Substitutions in a minibinder against a PilZ domain protein

The target was a PilZ domain-containing protein from Myxococcota.

Target sequence: MSEEQSRPGAERRQQERFELVVQVGLTHDRQSETLTVINISAGGVLLRNDRNVEFETGELIRIQFDVPELAPKFLIEAKVIRVVAPTTKAALLAAMWKSRDAEAGAALAQLLWTLSTRR

Starting binder, a minibinder of 64 residues: MTEAEEFLELLKVLKRDAKAAGISDEGFFEQAYYAVRWFAGSEEAAREFKRKNKEAMFKFYEQQ

Folding the sequences together gives this model.
Amino acid sequence: MSEEQSRPGAERRQQERFELVVQVGLTHDRQSETLTVINISAGGVLLRNDRNVEFETGELIRIQFDVPELAPKFLIEAKVIRVVAPTTKAALLAAMWKSRDAEAGAALAQLLWTLSTRR
Amino acid sequence: MTEAEEFLELLKVLKRDAKAAGISDEGFFEQAYYAVRWFAGSEEAAREFKRKNKEAMFKFYEQQ
Repeated sequence: MSEEQSRPGAERRQQERFELVVQVGLTHDRQSETLTVINISAGGVLLRNDRNVEFETGELIRIQFDVPELAPKFLIEAKVIRVVAPTTKAALLAAMWKSRDAEAGAALAQLLWTLSTRR
Repeated sequence: MTEAEEFLELLKVLKRDAKAAGISDEGFFEQAYYAVRWFAGSEEAAREFKRKNKEAMFKFYEQQ
């Protein structure tokens, strides 16, 4: 039988997501919006759509992260992969990273590392 | 620019930022795990990328 079931790190290997509750600037169809991050990973981000702005799956968005306590600020492009309609709350927006920009990638890596060490 | 060259540029920027933040070499290597995960898109792809590009990554480290 396997001993892997007792190792905490094994359950997180696929896609580790970190809770992060911050506001970010988002550019969408030449408009700037402010949304709230719920969690973040190396693959993408989950946002709360506090402004009830209409998004479509497949849409490209640009997100400005400015959390100086945790990492250098960065602007990163993402693709909307899922829009969750609200029942009584703000909608949720899931997006995957599409940028290959080194500045954005480095800052994101530092952000994720910082979050991993705060837990 | 090749994929390996793109990743080496990522590591160069990451090292610059880590140094500016006063992060130890150990911290930098831990951060590089997240950079590889982001760049490669998955744990499996990240391991494969690191294996294939080991010499290029070593050269990058020598330049820093």

Every structure and every statement about binding here comes from computer prediction, not from measurement.

The first step combined E3→V, L14→V and W38→F in the binder, and modelling predicted much poorer binding than the starting baseline. In the first helix, E3 had formed a salt bridge with target R100 and L14 had touched target A106. In the second, W38 had nestled among target W97, S99, R100, G105 and L108. The variant could not be placed reliably, perhaps because it gave up both a charge pair and nonpolar bulk.

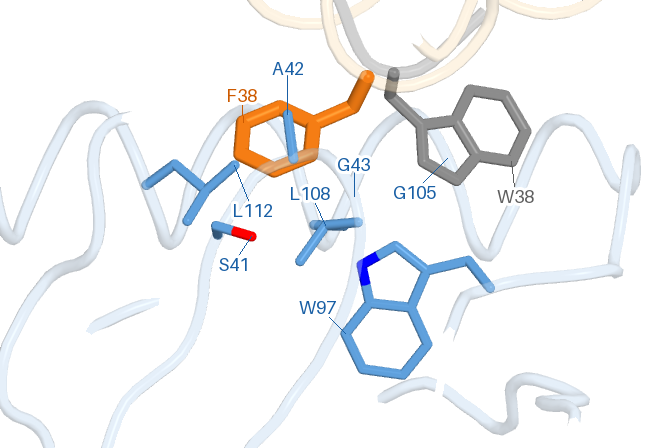
W38→F overlaid on the baseline pose near target W97, G105 and L108, with the old side chain gray, the new one orange and target residues blue. Throughout, dashed lines are the polar contacts of just the one model drawn; the text follows the consensus of the predictions, so the two can differ.

With L10→F, I23→L and E43→K, predicted binding fell far below the baseline. L10 had rested against target A102, G105 and A106, the loop residue I23 against target W113, and E43, in the third helix, against target R13. No dependable complex emerged. Phenylalanine may have fitted poorly against the target helix, and lysine may have repelled the arginine.

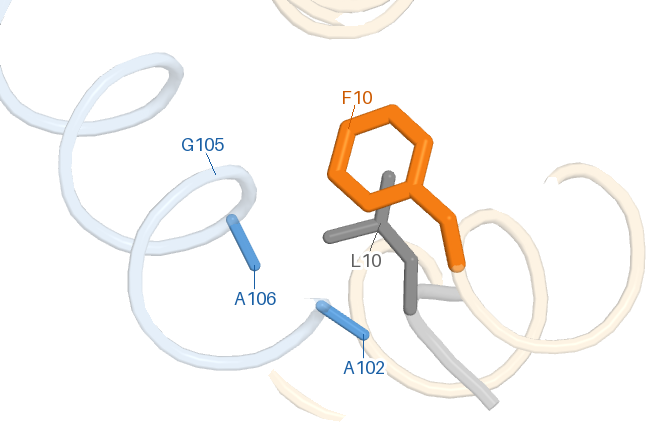
L10→F beside target A102, G105 and A106.

The computed call for E6→S with L10→Y was a large loss. Serine could not reproduce the salt bridge from E6 to target R100, and tyrosine brought a large ring to the patch of small residues that leucine had covered. Either could have mattered, but the binding position was too uncertain to tell.

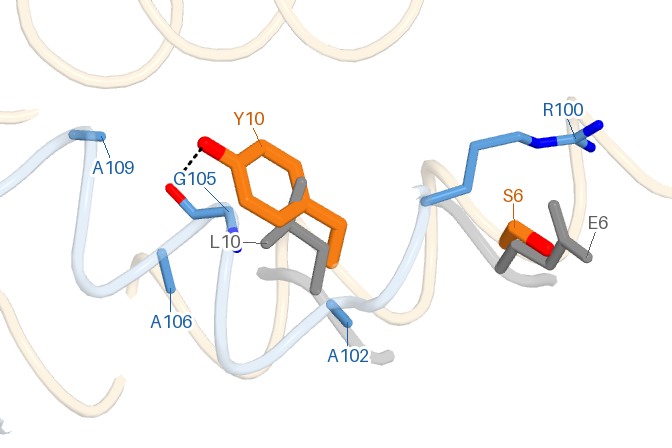
L10→Y and E6→S with target R100, A102, G105 and A106.

Y34→V with F39→Q was predicted to give much weaker binding. Y34, in the second helix, had touched target F18, A109, L112, W113 and S116, and had hydrogen-bonded to that serine. F39 had lain against target R100. The variant lacked a settled pose, plausibly because two broad aromatic surfaces had been removed.

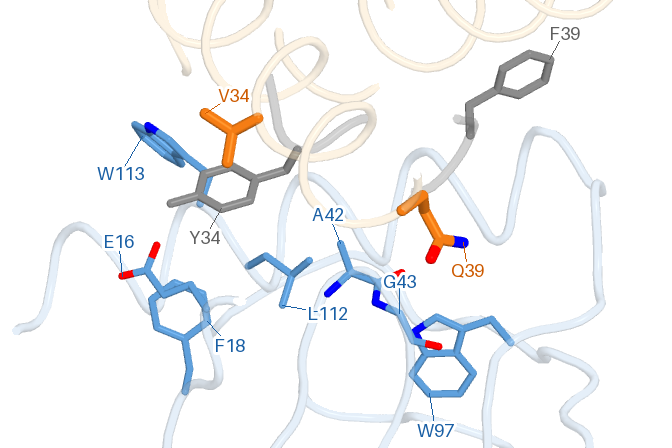
Y34→V and F39→Q overlaid on the baseline pose near target F18, W97, L112 and W113.

The variant carrying L10→E and W38→F was predicted to underperform the baseline badly. Glutamate put a charge where leucine had covered target alanines and a glycine, and burying a charge without a partner is usually costly. Phenylalanine also offered less surface than tryptophan. With no reliable pose, their effects could not be separated.

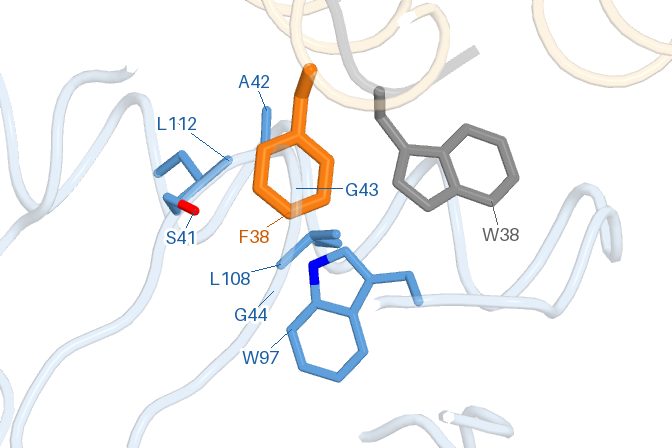
W38→F overlaid on the baseline pose near target A42, W97, L108 and L112.

For E3→V, W38→S and E43→W, the predicted verdict was a steep loss, and the binder found no clear position. Serine would fill little of the space W38 had occupied beside target W97 and L108. The other two substitutions each removed an acid near a target arginine, R100 or R13.

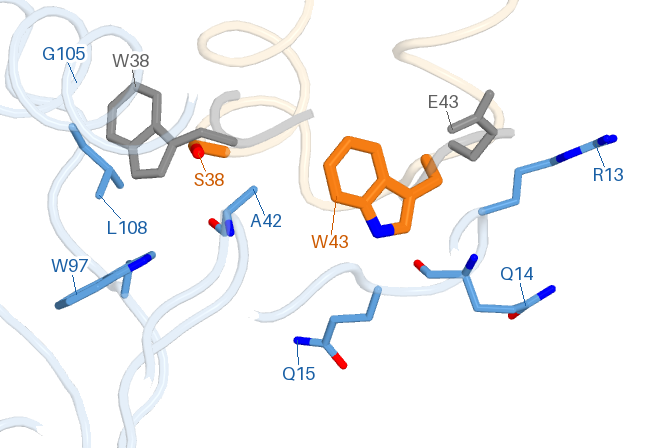
W38→S and E43→W overlaid on the baseline pose near target R13, W97 and L108.

Evaluating G27→S with Y34→N pointed to far poorer predicted binding. G27, in the second helix, had only grazed target W113. Asparagine can form hydrogen bonds, but it lacks the reach and flat face that tyrosine had presented to target F18, L112 and W113. That was a plausible cause, though the model gave no trustworthy arrangement to confirm it.

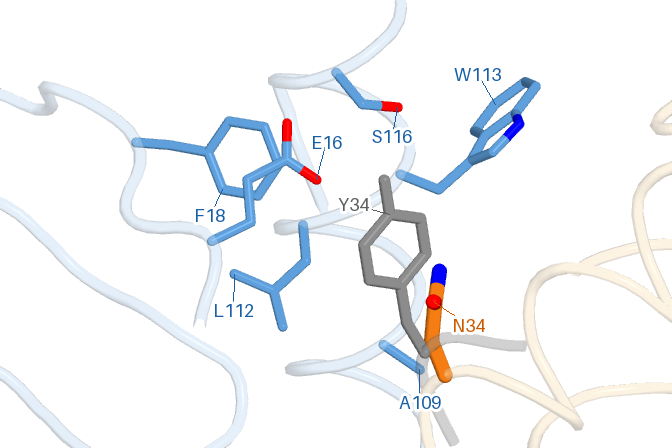
Y34→N overlaid on the baseline pose near target F18, L112, W113 and S116.

The A35→T and E43→Y variant trailed the baseline widely in predicted binding and could not be positioned with confidence. A35 had made only slight contact with target A109, and E43 had met target R13. Threonine is branched and suits helices less well than alanine, while tyrosine lacks glutamate's charge, but these few contacts did not explain so large a drop.

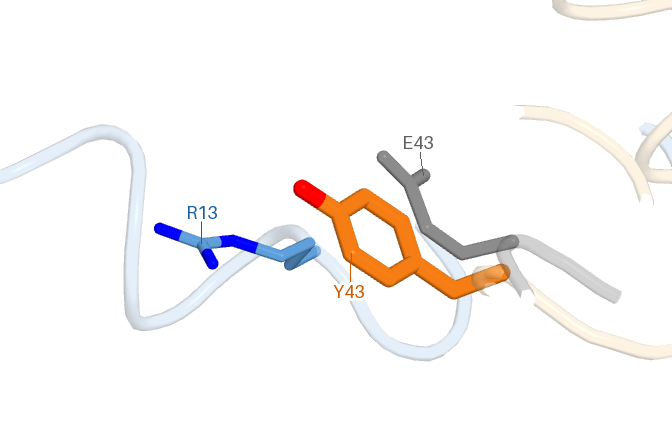
E43→Y overlaid on the baseline pose beside target R13.

The computed result for E3→W, Q31→Y and F39→Y was a heavy loss. Q31, in the second helix, had fitted against target Q110 and W113, while E3 and F39 had both met target R100. The variant's pose was unreliable. Larger side chains may have crowded these sites, and the acid at position 3 was gone as well.

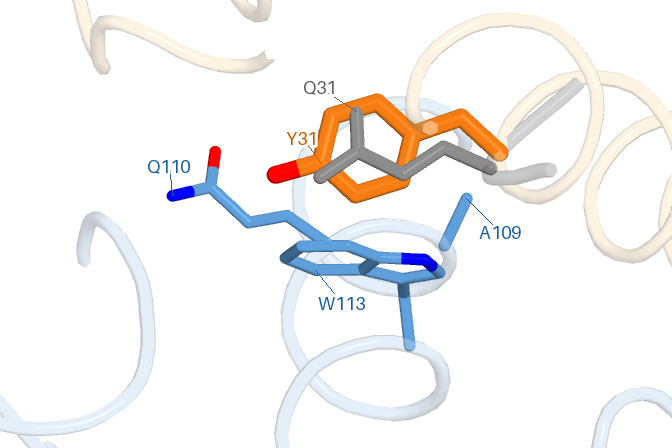
Q31→Y with target A109, Q110 and W113.

V13→Y, I23→F and E43→Q together gave much poorer modelled binding, with no convincing complex. V13, in the first helix, had sat against target A102, E103 and A106, and I23 against target W113. Rings may have been too bulky for those positions, while glutamine kept the shape of E43 but dropped its charge.

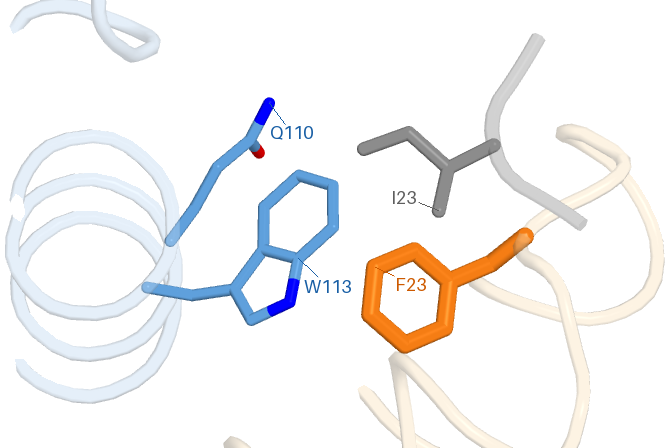
I23→F overlaid on the baseline pose near target Q110 and W113.

With V13→M, L14→I and W38→Y, expected binding was far behind the baseline and the pose remained unresolved. These fairly conservative substitutions reshaped the side chains facing target A106 and the site around target W97. Every replacement of W38 had now accompanied a large predicted loss, hinting that the full indole ring mattered, although it was never changed alone.

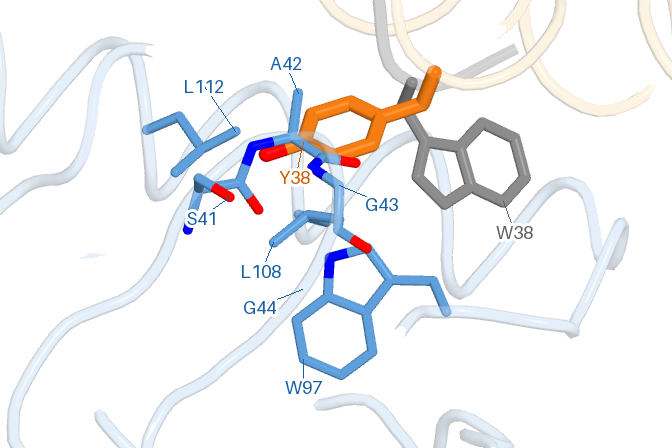
W38→Y overlaid on the baseline pose near target A42, W97, L108 and L112.

The predicted call for E30→D with R37→L, both in the second helix, was a large gain. E30 had hydrogen-bonded to target W113, which the shorter aspartate only brushed. R37 had hydrogen-bonded to the backbone of target R13 and Q14, whereas leucine settled against target A42. A nonpolar contact, together with one fewer positive charge near target R12 and R13, may have outweighed the lost bonds. Both substitutions entered the new baseline.

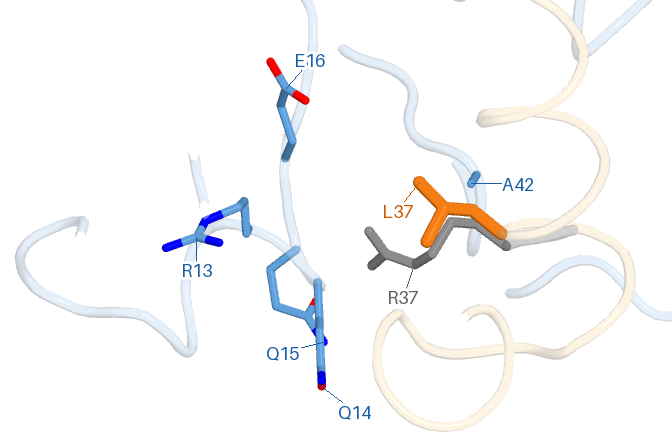
R37→L with target R13, Q14, Q15 and A42.

Assessing L10→I with D17→E put predicted binding far below this baseline. Isoleucine kept the contact with target A102 but lost target G105 and A106. Glutamate lost the contact D17 had made with target P72 and stayed close to the like-charged target E103. Binder V13 also left target A102, while binder L14 gained target A109 and Q110. The first helix appeared to have shifted to a less favorable fit, and the baseline was kept.

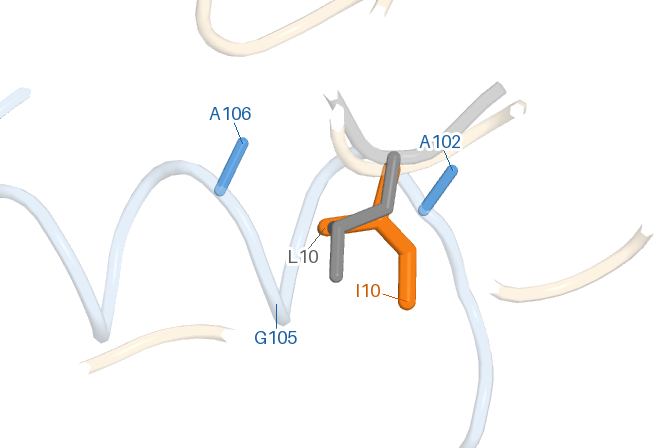
L10→I beside target A102, G105 and A106.

The L10→V, L14→R and F39→L variant fell well short of the baseline in predicted binding, and its placement was uncertain. Valine shortened the side chain covering target A102, G105 and A106, arginine brought a charge toward that same A106, and leucine removed the ring beside target R100. Each could have weakened the nonpolar fit.

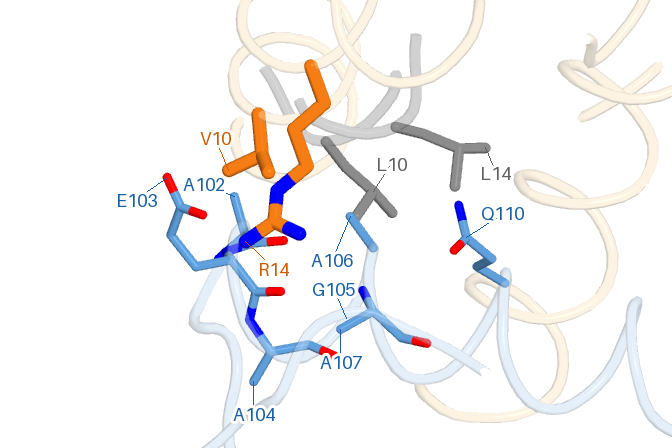
L10→V and L14→R overlaid on the baseline pose near target A102, G105, A106 and Q110.

For D17→N, Y33→R and A56→S, the computed call was a gain. D17 had touched target P72 but sat near the negative target E103. Neutral asparagine avoided that pairing and lightly touched target P72, A106, A107 and Q110. Positions 33 and 56 had no consistent target contact before or after, and binder L37 loosened from target A42. Relief of repulsion was a plausible explanation, though it was not tested alone. All three substitutions were carried forward.

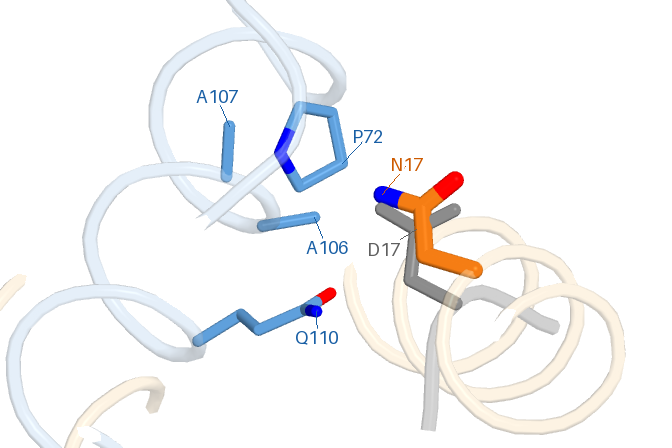
D17→N with target P72, A106, A107 and Q110.

Combining I23→V, D30→E and L37→I gave better predicted binding than the baseline. Valine retained target W113 while giving up target Q110. Restored E30 regained its hydrogen bond to target W113 and also lay against it. Isoleucine made firm contact with target Q15 and A42, which leucine had been only skimming. These closer fits may account for the gain, and they hint that the earlier benefit of E30→D with R37→L came from position 37. All three were kept.

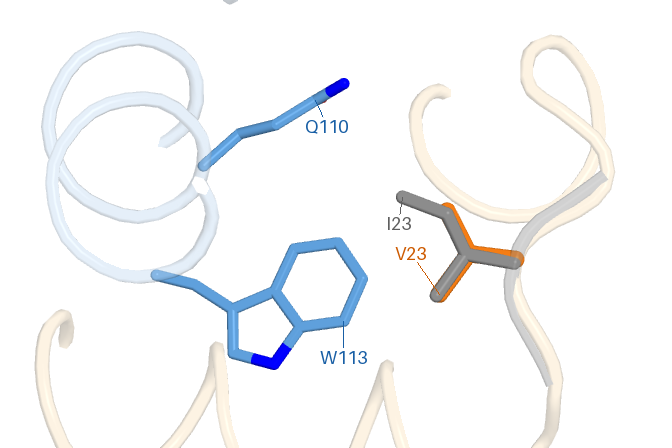
I23→V beside target Q110 and W113.

This last variant was the best overall, with a confidently modelled interface and far better predicted binding than the start. Its net substitutions were D17→N, I23→V, Y33→R, R37→I and A56→S.

Final binder: MTEAEEFLELLKVLKRNAKAAGVSDEGFFEQARYAVIWFAGSEEAAREFKRKNKESMFKFYEQQ

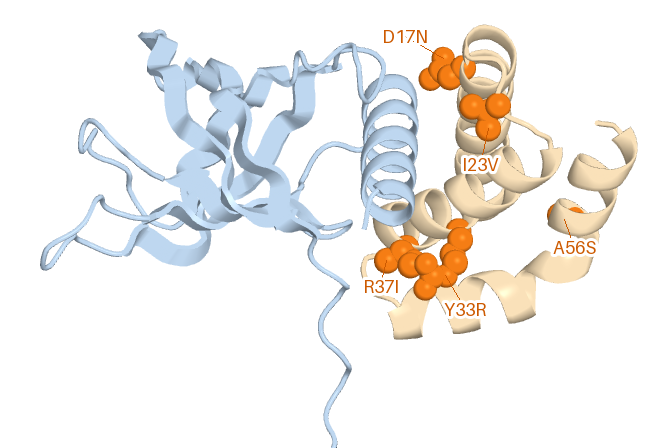
The final complex, with the target pale blue, the binder pale orange and side chains that differ from the start as orange spheres.

For this target, the predictions favor two large aromatics on the binder's second helix: Y34 against target F18, A109, L112 and W113, with a hydrogen bond to target S116, and W38 beside target W97, G105 and L108. On the first helix, they favor aliphatic L10, V13 and L14 over the small target residues around A106. Binder V23, E30 and Q31 surround target W113, with glutamate long enough to hydrogen-bond to it, while binder E6 and F39 engage target R100.

The predictions also favor a branched nonpolar side chain at binder position 37, facing target Q15 and A42, and a neutral polar one at 17 in place of an acid near target E103. They disfavor shrinking Y34 or W38, adding rings or charges to the first helix's aliphatic patch, and exchanging L10 even for a similar residue. Variants that replaced binder E3 or E43 also fared poorly. Because every step combined substitutions, each preference for a single position remains an inference.